Client: What is the target, and where does the binder sit on it?

Consultant: It is a J domain-containing protein from Geotalea, possibly just one domain of it. The site is mostly helical, with some loops, and mixes hydrophobic and charged side chains. All structures and binding effects here come from computation, not measurement.

Client: Here is the target: MNESYEILGLNSGADRSEVKRAYQRLRDLYSQDSLAIYSLVNESERKGRLEQIESAYQGILTFLRQRKDKEENDFAEDSPSASMPDPEVATGAYLRWAREQAGLSIRQLADRTKISSGKLEDIESERIDHLPPPVYLRGFVFEFARSLGLANAFQLSELYLRRVSADPRD

And the starting design, an 80-residue minibinder: SMALSEEQKARIRKRARKDVRQMIAYKGPDNVTEEEIRRLVEWDVDWFIEQQGIEISEEEKEQRIAITTEILMEVLKELQ

Co-folded model of the target and the binder:
């Protein structure tokens, strides 16, 4: 069982919501259509990793279901941070919040990332008609988040593109 | 350990057509440079390695980036 949590990048104390999020993140990562996945992982390795991720998730669900059957059936809904924008709803606002939490102005972030202040402001404000196309935008959002020290920078860039791009993965 | 399989190269080429069309539309074909393409490829590869803890030598990483960049440059020529 600890191997299953390790495969998902979790400690064994992770709750059901954390397990689901980790599973979805890894499934999406290894299912993506990207230059990175194709240049780093062959198809056999990709399929094997996806099978590992799925098996780990199902194993943890079974473990949690057995534990739930022994414990009182209490539901705990995820509580959103009152001061933090939800990145699933307002990814640009979340990036702005994170930049402000780091104490950085737009100008300071532009100096770090080598991305113009105007582009960074457009990203934060989700000004779709001003955004570069996905091939450039992904890198800009990634560098934005990485320069702030966010561990989920790749996920944020994918999420951003899903929310603002008209380029759905087929 | 092999650099990139023919299957990997084929998947890279298919994805590259999508990405390069966007680059051309955004900057114009004369303004899409190999240096920029390499940096975009390297950015994606570096992050994936960092997040997943993939063990790969610096030499093999550079080789995969170079091959991927070369495929994008071939597609750039094809789409012009």
């Amino acid at each position: 069982m600890n191997e299953s949590y390790e495969i998902l990048g979790l400690n064994s104390g992770a709750d059901r919501s954390e397990v689901k999020r980790a599973y979805q993140r890894l499934r999406d990562l290894y299912s993506q259509d990207s230059l990175a996945i194709y240049s780093l992982v062959n198809e056999s390795e990709r399929k094997g990793r996806l099978e590992q991720i799925e098996s780990a998730y199902q194993g943890i669900l079974t473990f949690l279901r057995q534990r739930k059957d022994k414990e009182e059936n209490d539901f705990a809904e995820d509580s959103p941070s009152a001061s933090m924008p939800d990145p699933e709803v307002a990814t640009g606002a979340y990036l702005r919040w994170a930049r402000e939490q780091a104490g950085l102005s737009i100008r300071q972030l532009a100096d770090r990332t080598k991305i113009s202040s105007g582009k960074l402001e457009d990203i934060e404000s989700e000004r779709i008609d001003h955004l570069p196309p996905p091939v450039y935008l992904r890198g800009f959002v990634f560098e934005f988040a990485r320069s702030l020290g966010l561990a989920n920078a790749f996920q944020l860039s994918e999420l951003y593109l899903r929310r603002v791009s008209a380029d759905p993965r087929d | 350990s092999m650099a990139l399989s023919e299957e990997q190269k084929a998947r890279i080429r298919k994805r590259a057509r999508k990405d390069v069309r966007q680059m051309i539309a955004y900057k114009g074909p004369d303004n899409v440079t190999e240096e920029e393409i390499r940096r975009l490829v390297e950015w994606d590869v570096d992050w994936f390695i960092e997040q997943q803890g993939i063990e790969i030598s610096e030499e093999e990483k550079e080789q995969r980036i170079a091959i991927t960049t070369e495929i994008l440059m071939e597609v750039l020529k094809e789409l012009q």

Each candidate modifies the template, meaning the best design so far. What does Arg15Gln do in the binder?

Consultant: Arg15, in helix 1, forms a salt bridge and hydrogen bond with target Asp33 and lies against target Leu35 and Tyr38. With glutamine, predicted binding is weaker. No reliable pose emerges; perhaps the smaller side chain covers too little of that patch.

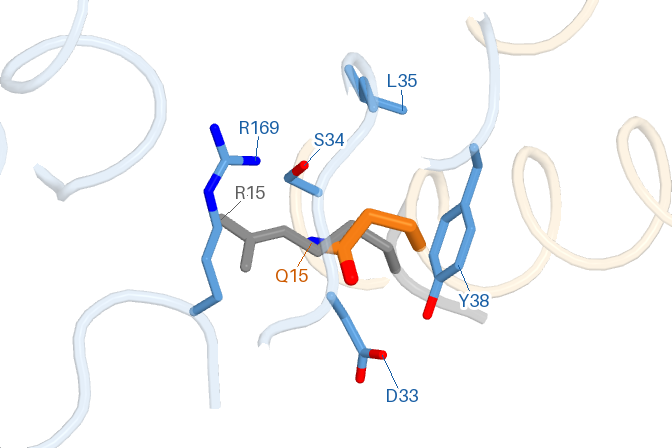
Arg15Gln near target Asp33, Leu35 and Tyr38, with the old side chain gray, the new one orange and target residues blue. Here and below, any dashes link polar atoms that lie close in one sampled model; the description keeps to bonds found in a majority of the models.

Client: And Arg11His?

Consultant: Arg11 rests on target Tyr38 and pairs with target Glu43. Predicted affinity falls, and the binder's placement becomes uncertain. Histidine is shorter and mostly uncharged, so it probably replaces that salt bridge poorly.

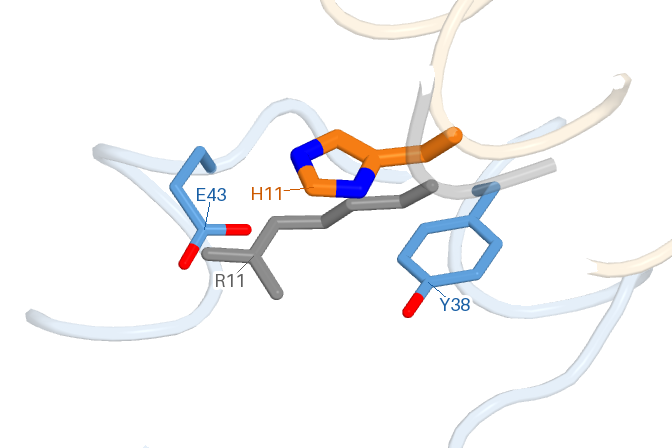
Arg11His beside target Tyr38 and Glu43.

Client: What about Leu4Asp with Lys18Met?

Consultant: Leu4, in the opening loop, touches target Ser39, while Lys18 only grazes target Pro168. The candidate underperforms in silico. Without a trustworthy pose, I cannot say which change is responsible.

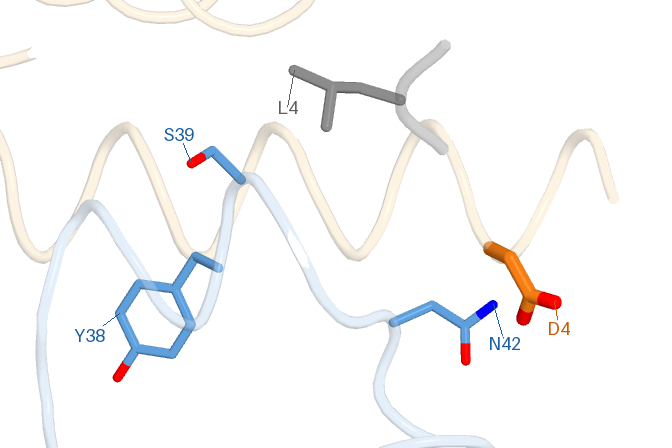
Leu4Asp near target Tyr38, Ser39 and Asn42.

Client: How do Ile12Phe and Leu40Glu fare together?

Consultant: Ile12 contacts target Tyr38 and Ser39, and the binder's Leu40, in helix 2, contacts target Tyr136. Computed binding goes down. The binder docks differently, with Phe12 against target Asp33, Leu35 and Tyr38, and Glu40 making no lasting contact. Either the added bulk or the lost hydrophobic contact could be the cause.

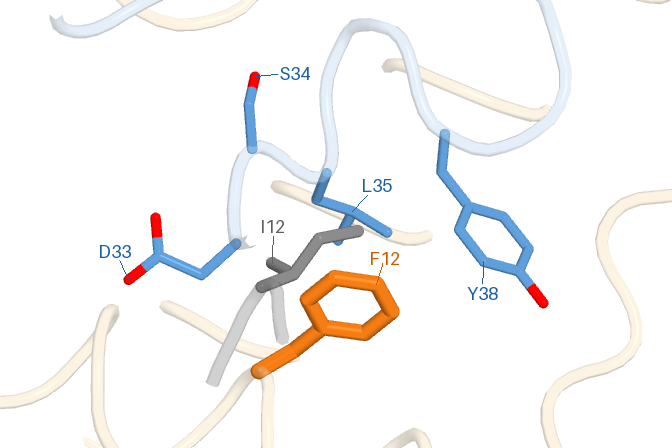
Ile12Phe with target Asp33, Leu35 and Tyr38.

Client: What happens with Leu72Ile?

Consultant: Leu72, in helix 3, leans on target Leu35. The candidate is predicted to bind worse and has no dependable pose. Isoleucine branches closer to the backbone, which may suit this contact or the helix less well.

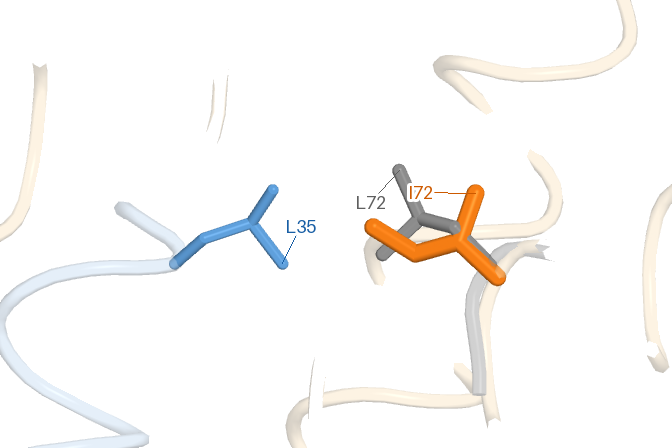
Leu72Ile next to target Leu35.

Client: And Ile54Ala with Arg64Gln?

Consultant: Ile54, in a loop, has no consistent target contact, while Arg64 hydrogen-bonds to the backbone of target Ser39 and Leu40. Predicted binding is about the same, so the template stays. Gln64 just touches target Leu40, which binder Val45 and Ile49 no longer reach. New hydrogen bonds from binder Arg39 to the backbone of target Thr113 and Lys114 may compensate.

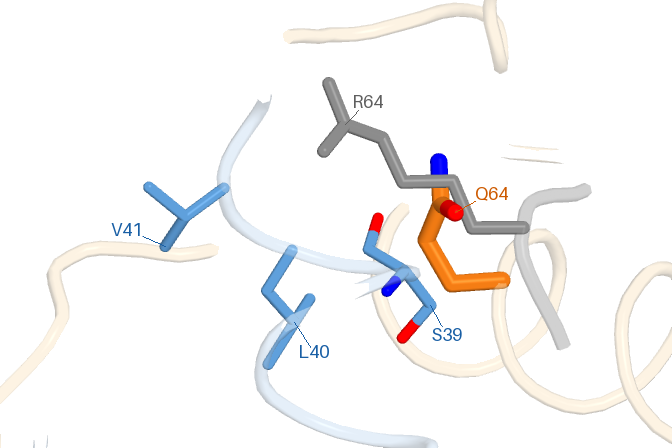
Arg64Gln beside target Ser39, Leu40 and Val41.

Client: What do Ala16Ile and Glu36Trp do?

Consultant: Ala16 brushes target Leu35, and Glu36 touches and hydrogen-bonds to target Tyr136. Predicted affinity falls sharply. No credible pose is found; both replacements are bulkier, and either might crowd the interface.

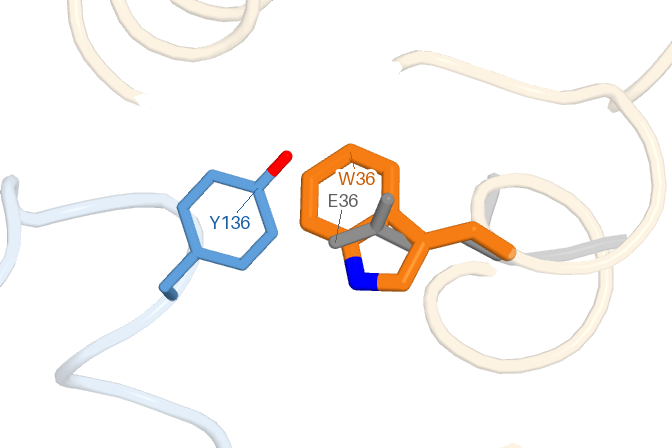
Glu36Trp near target Tyr136.

Client: How about Phe48Trp?

Consultant: Phe48, in helix 2, nestles among target Leu29, Tyr30, Ala36, Ile37, Leu40 and Val41. Computed binding hardly moves, and the template is unchanged. Tryptophan keeps those contacts except Val41, so this hydrophobic patch seems to accept a larger ring without rewarding it.

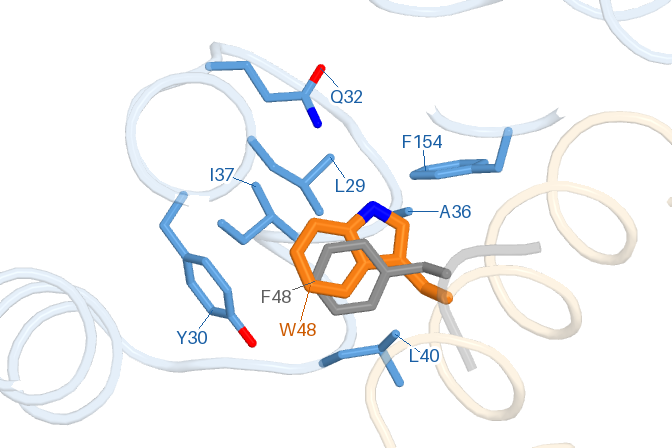
Phe48Trp among target Leu29, Tyr30, Ala36, Ile37 and Leu40.

Client: And Asp19Arg with Glu36Thr?

Consultant: Asp19 lies against target Val135, and Glu36 has its bond to target Tyr136. This candidate is predicted to bind far worse. Its pose is unresolved, so the charge reversal and the shortening at position 36 are both only suspects.

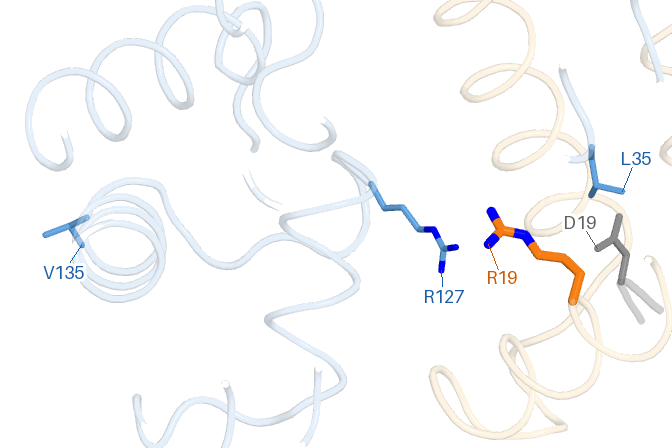
Asp19Arg near target Leu35, Arg127 and Val135.

Client: What does Gln52Glu do?

Consultant: Gln52 contacts target Leu29 and Tyr30, hydrogen-bonding to the tyrosine. Predicted binding is stronger, and this candidate becomes the template. Glu52 stays against Tyr30 and gains a salt bridge with target Arg49. The likely benefit is a negative charge, on a similarly shaped side chain, within reach of a positive one.

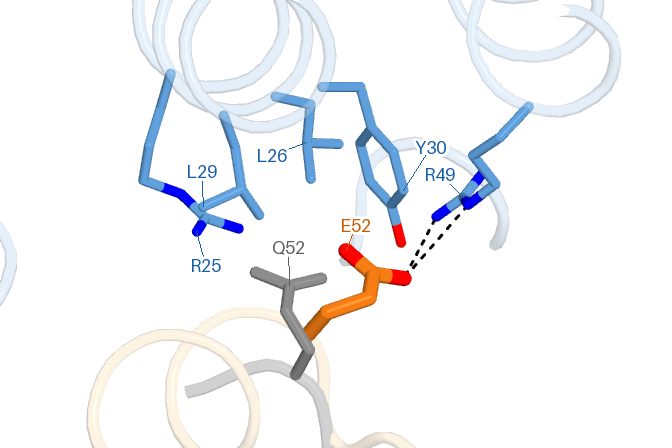
Gln52Glu with target Leu29, Tyr30 and Arg49.

Client: What about Arg11Lys with Tyr26Met?

Consultant: Arg11 touches target Tyr38 and pairs with target Glu43; Tyr26 lies on target Pro132, Pro133 and Tyr136. The pair outperforms the template in silico, and both changes carry forward. Lys11 keeps the salt bridge, while Met26 meets target Arg138 and Phe142 in a shifted pose. Binder Trp43 now reaches target Lys119, Leu131 and Pro132. That reseating may explain the gain, but neither change can be credited alone.

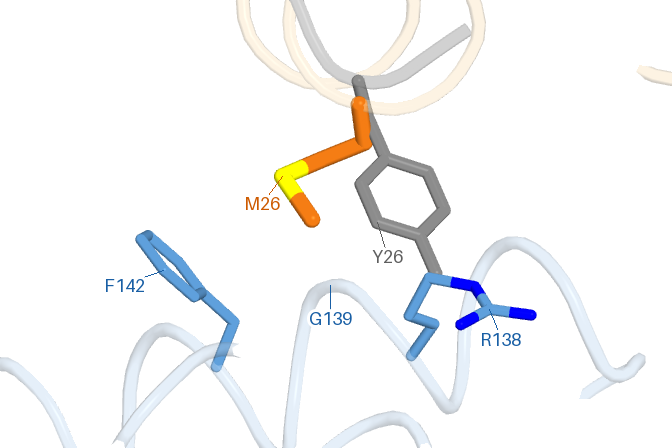
Tyr26Met beside target Arg138, Gly139 and Phe142.

Client: And Gln51Leu?

Consultant: Gln51, in helix 2, rests against target Leu29. Computed binding goes down steeply. Leu51 touches target Phe154 instead, the pose shifts, and binder Trp43 loses target Lys119, Leu131 and Pro132. The new hydrophobic contact may draw the binder out of a more favorable seat.

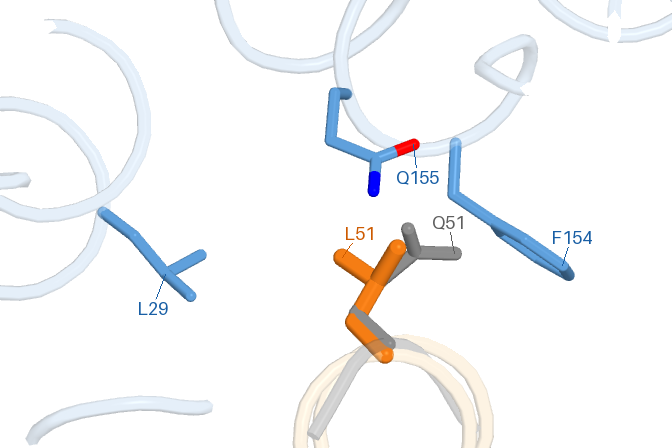
Gln51Leu near target Leu29, Phe154 and Gln155.

Client: How does Ile12Tyr with Glu36Ala fare?

Consultant: Ile12 sits on target Tyr38, and Glu36 has a backbone hydrogen bond with target Tyr136. Predicted binding is much weaker, with no convincing pose. A ring may be too large at position 12, though the alanine could also be responsible.

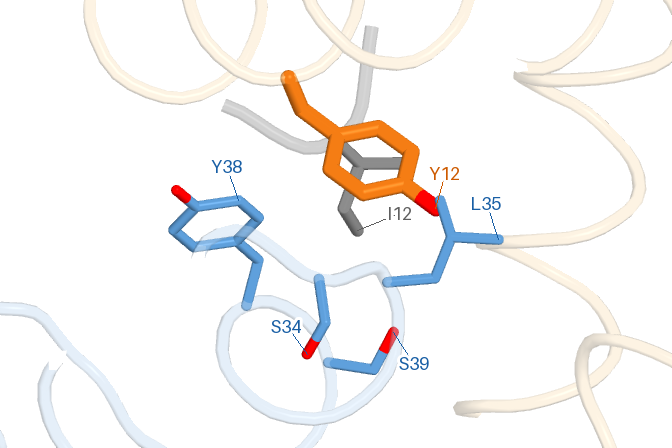
Ile12Tyr near target Leu35, Tyr38 and Ser39.

Client: What about Asp44Glu with Phe48Tyr?

Consultant: Asp44 hydrogen-bonds to the backbone of target Ala36 and pairs with target Lys119. Phe48 occupies its hydrophobic patch, also touching target Gln32. The candidate underperforms by a wide margin in silico. Glu44 keeps the salt bridge but loses Ala36, while Tyr48 bonds to the backbone of target Leu29 and loses target Tyr30. Either the extra length or a hydroxyl in hydrophobic surroundings could spoil the fit.

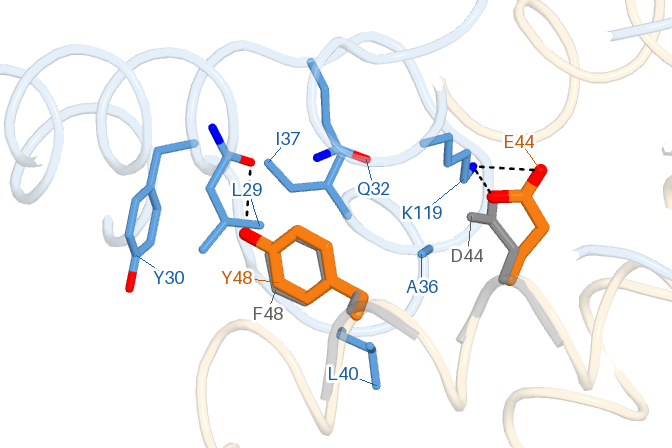
Phe48Tyr and Asp44Glu with target Leu29, Tyr30, Ala36 and Lys119.

Client: And Arg15Tyr with Trp47Gly?

Consultant: Arg15 spans target Asp33, Ser34, Leu35 and Tyr38. Trp47 lies against target Leu29, Gly118 and Lys119 and hydrogen-bonds to target Asp122. Predicted affinity falls a long way. Tyr15 retains only Asp33 and Tyr38, and Gly47 scarcely reaches the target. Glycine removes a large ring and tends to loosen helices, making it the likelier cause, though the changes come together.

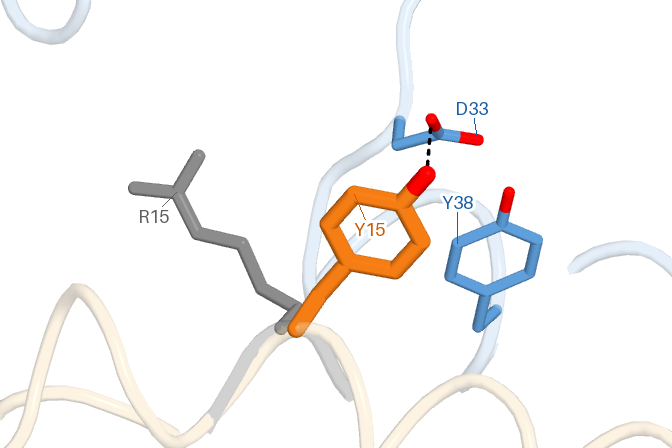
Arg15Tyr beside target Asp33 and Tyr38.

Client: What do Ile12Asp and Ile49Phe do?

Consultant: Ile12 contacts target Tyr38, and Ile49 contacts target Leu40. The candidate is predicted to bind much worse, and its placement is unreliable. One hydrophobic contact receives a charge and the other extra bulk; either could be harmful.

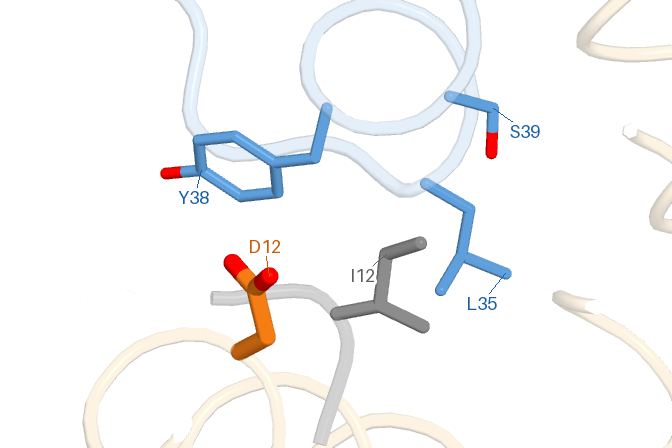
Ile12Asp near target Leu35, Tyr38 and Ser39.

Client: How about Phe48Leu?

Consultant: Phe48 covers the patch around target Leu29, Ile37 and Leu40. With leucine, computed binding goes down. Leu48 keeps the middle of the patch but misses target Tyr30, Gln32 and Val41, and binder Asp44 loses its bond to target Ala36. Leucine appears too small to fill the space.

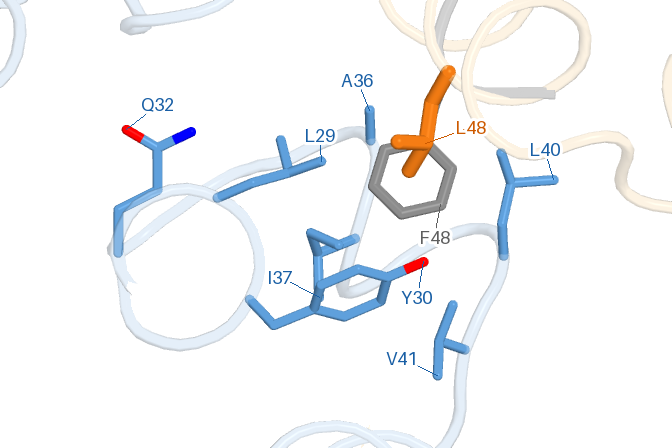
Phe48Leu among target Leu29, Tyr30, Ile37, Leu40 and Val41.

Client: And Arg15Tyr with Glu50His?

Consultant: Arg15 lies across target Asp33, Ser34, Leu35 and Tyr38, bonding to the Asp33 backbone, and Glu50 hydrogen-bonds to target His130. Predicted affinity rises, making this the new template. Tyr15 covers the same residues without the hydrogen bond, and His50 has no persistent target contact. A broad ring may suit that surface, but the contacts do not explain the gain or show which change supplies it. The result does strengthen the suspicion against Trp47Gly.

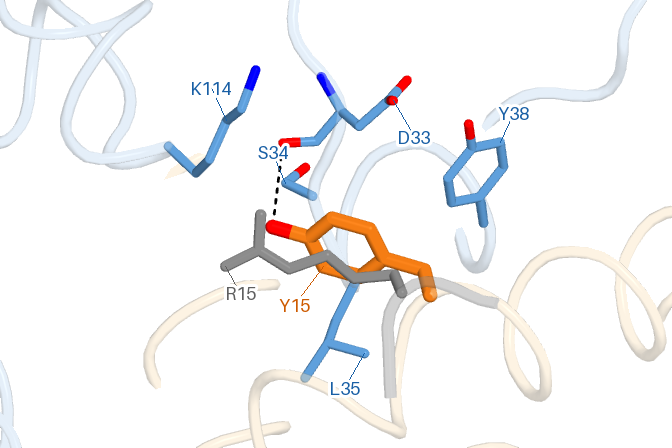
Arg15Tyr with target Asp33, Ser34, Leu35 and Tyr38.

Client: Which design is best overall?

Consultant: That one, which carries Arg11Lys, Arg15Tyr, Tyr26Met, Glu50His and Gln52Glu. It is predicted to bind far better than the start, and its modelled interface is confident.

Its sequence is: SMALSEEQKAKIRKYARKDVRQMIAMKGPDNVTEEEIRRLVEWDVDWFIHQEGIEISEEEKEQRIAITTEILMEVLKELQ

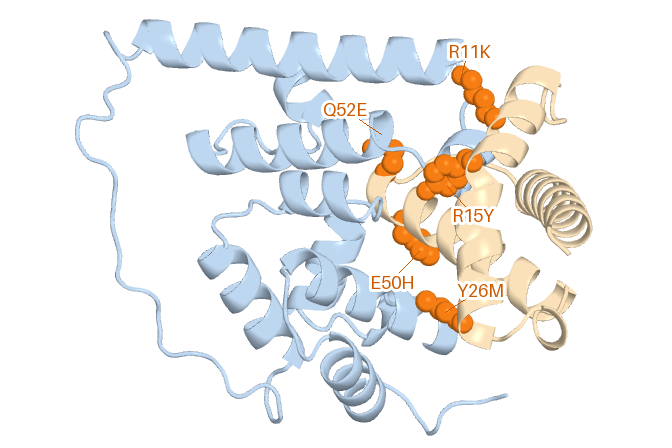
The final complex, with the target pale blue, the binder pale orange and side chains that differ from the start as orange spheres.

Client: So what does this target want from a binder?

Consultant: The predictions favor an interface centered on the binder's helix 2. Position 48 wants a large aromatic, phenylalanine or tryptophan, on the patch around target Leu29, Tyr30, Ile37 and Leu40. Trp43 sits by target Leu131, Pro132 and Pro133, and Trp47 by target Lys119 and Asp122. Around them, Asp44 pairs with target Lys119, an acid at 52 pairs with target Arg49, and glutamine is preferred to leucine at 51.

In helix 1, the predictions favor a long, positive side chain at 11, isoleucine at 12 and a large side chain, such as tyrosine, at 15, all against target Tyr38. Leu72 in helix 3 should keep its contact with target Leu35.

Avoid histidine at 11, glutamine at 15, leucine at 48 or 51, and isoleucine at 72, each of which lowers predicted binding on its own. Be wary too of replacing Ile12, Glu36, Asp44 or Trp47, although the evidence there comes only from paired changes.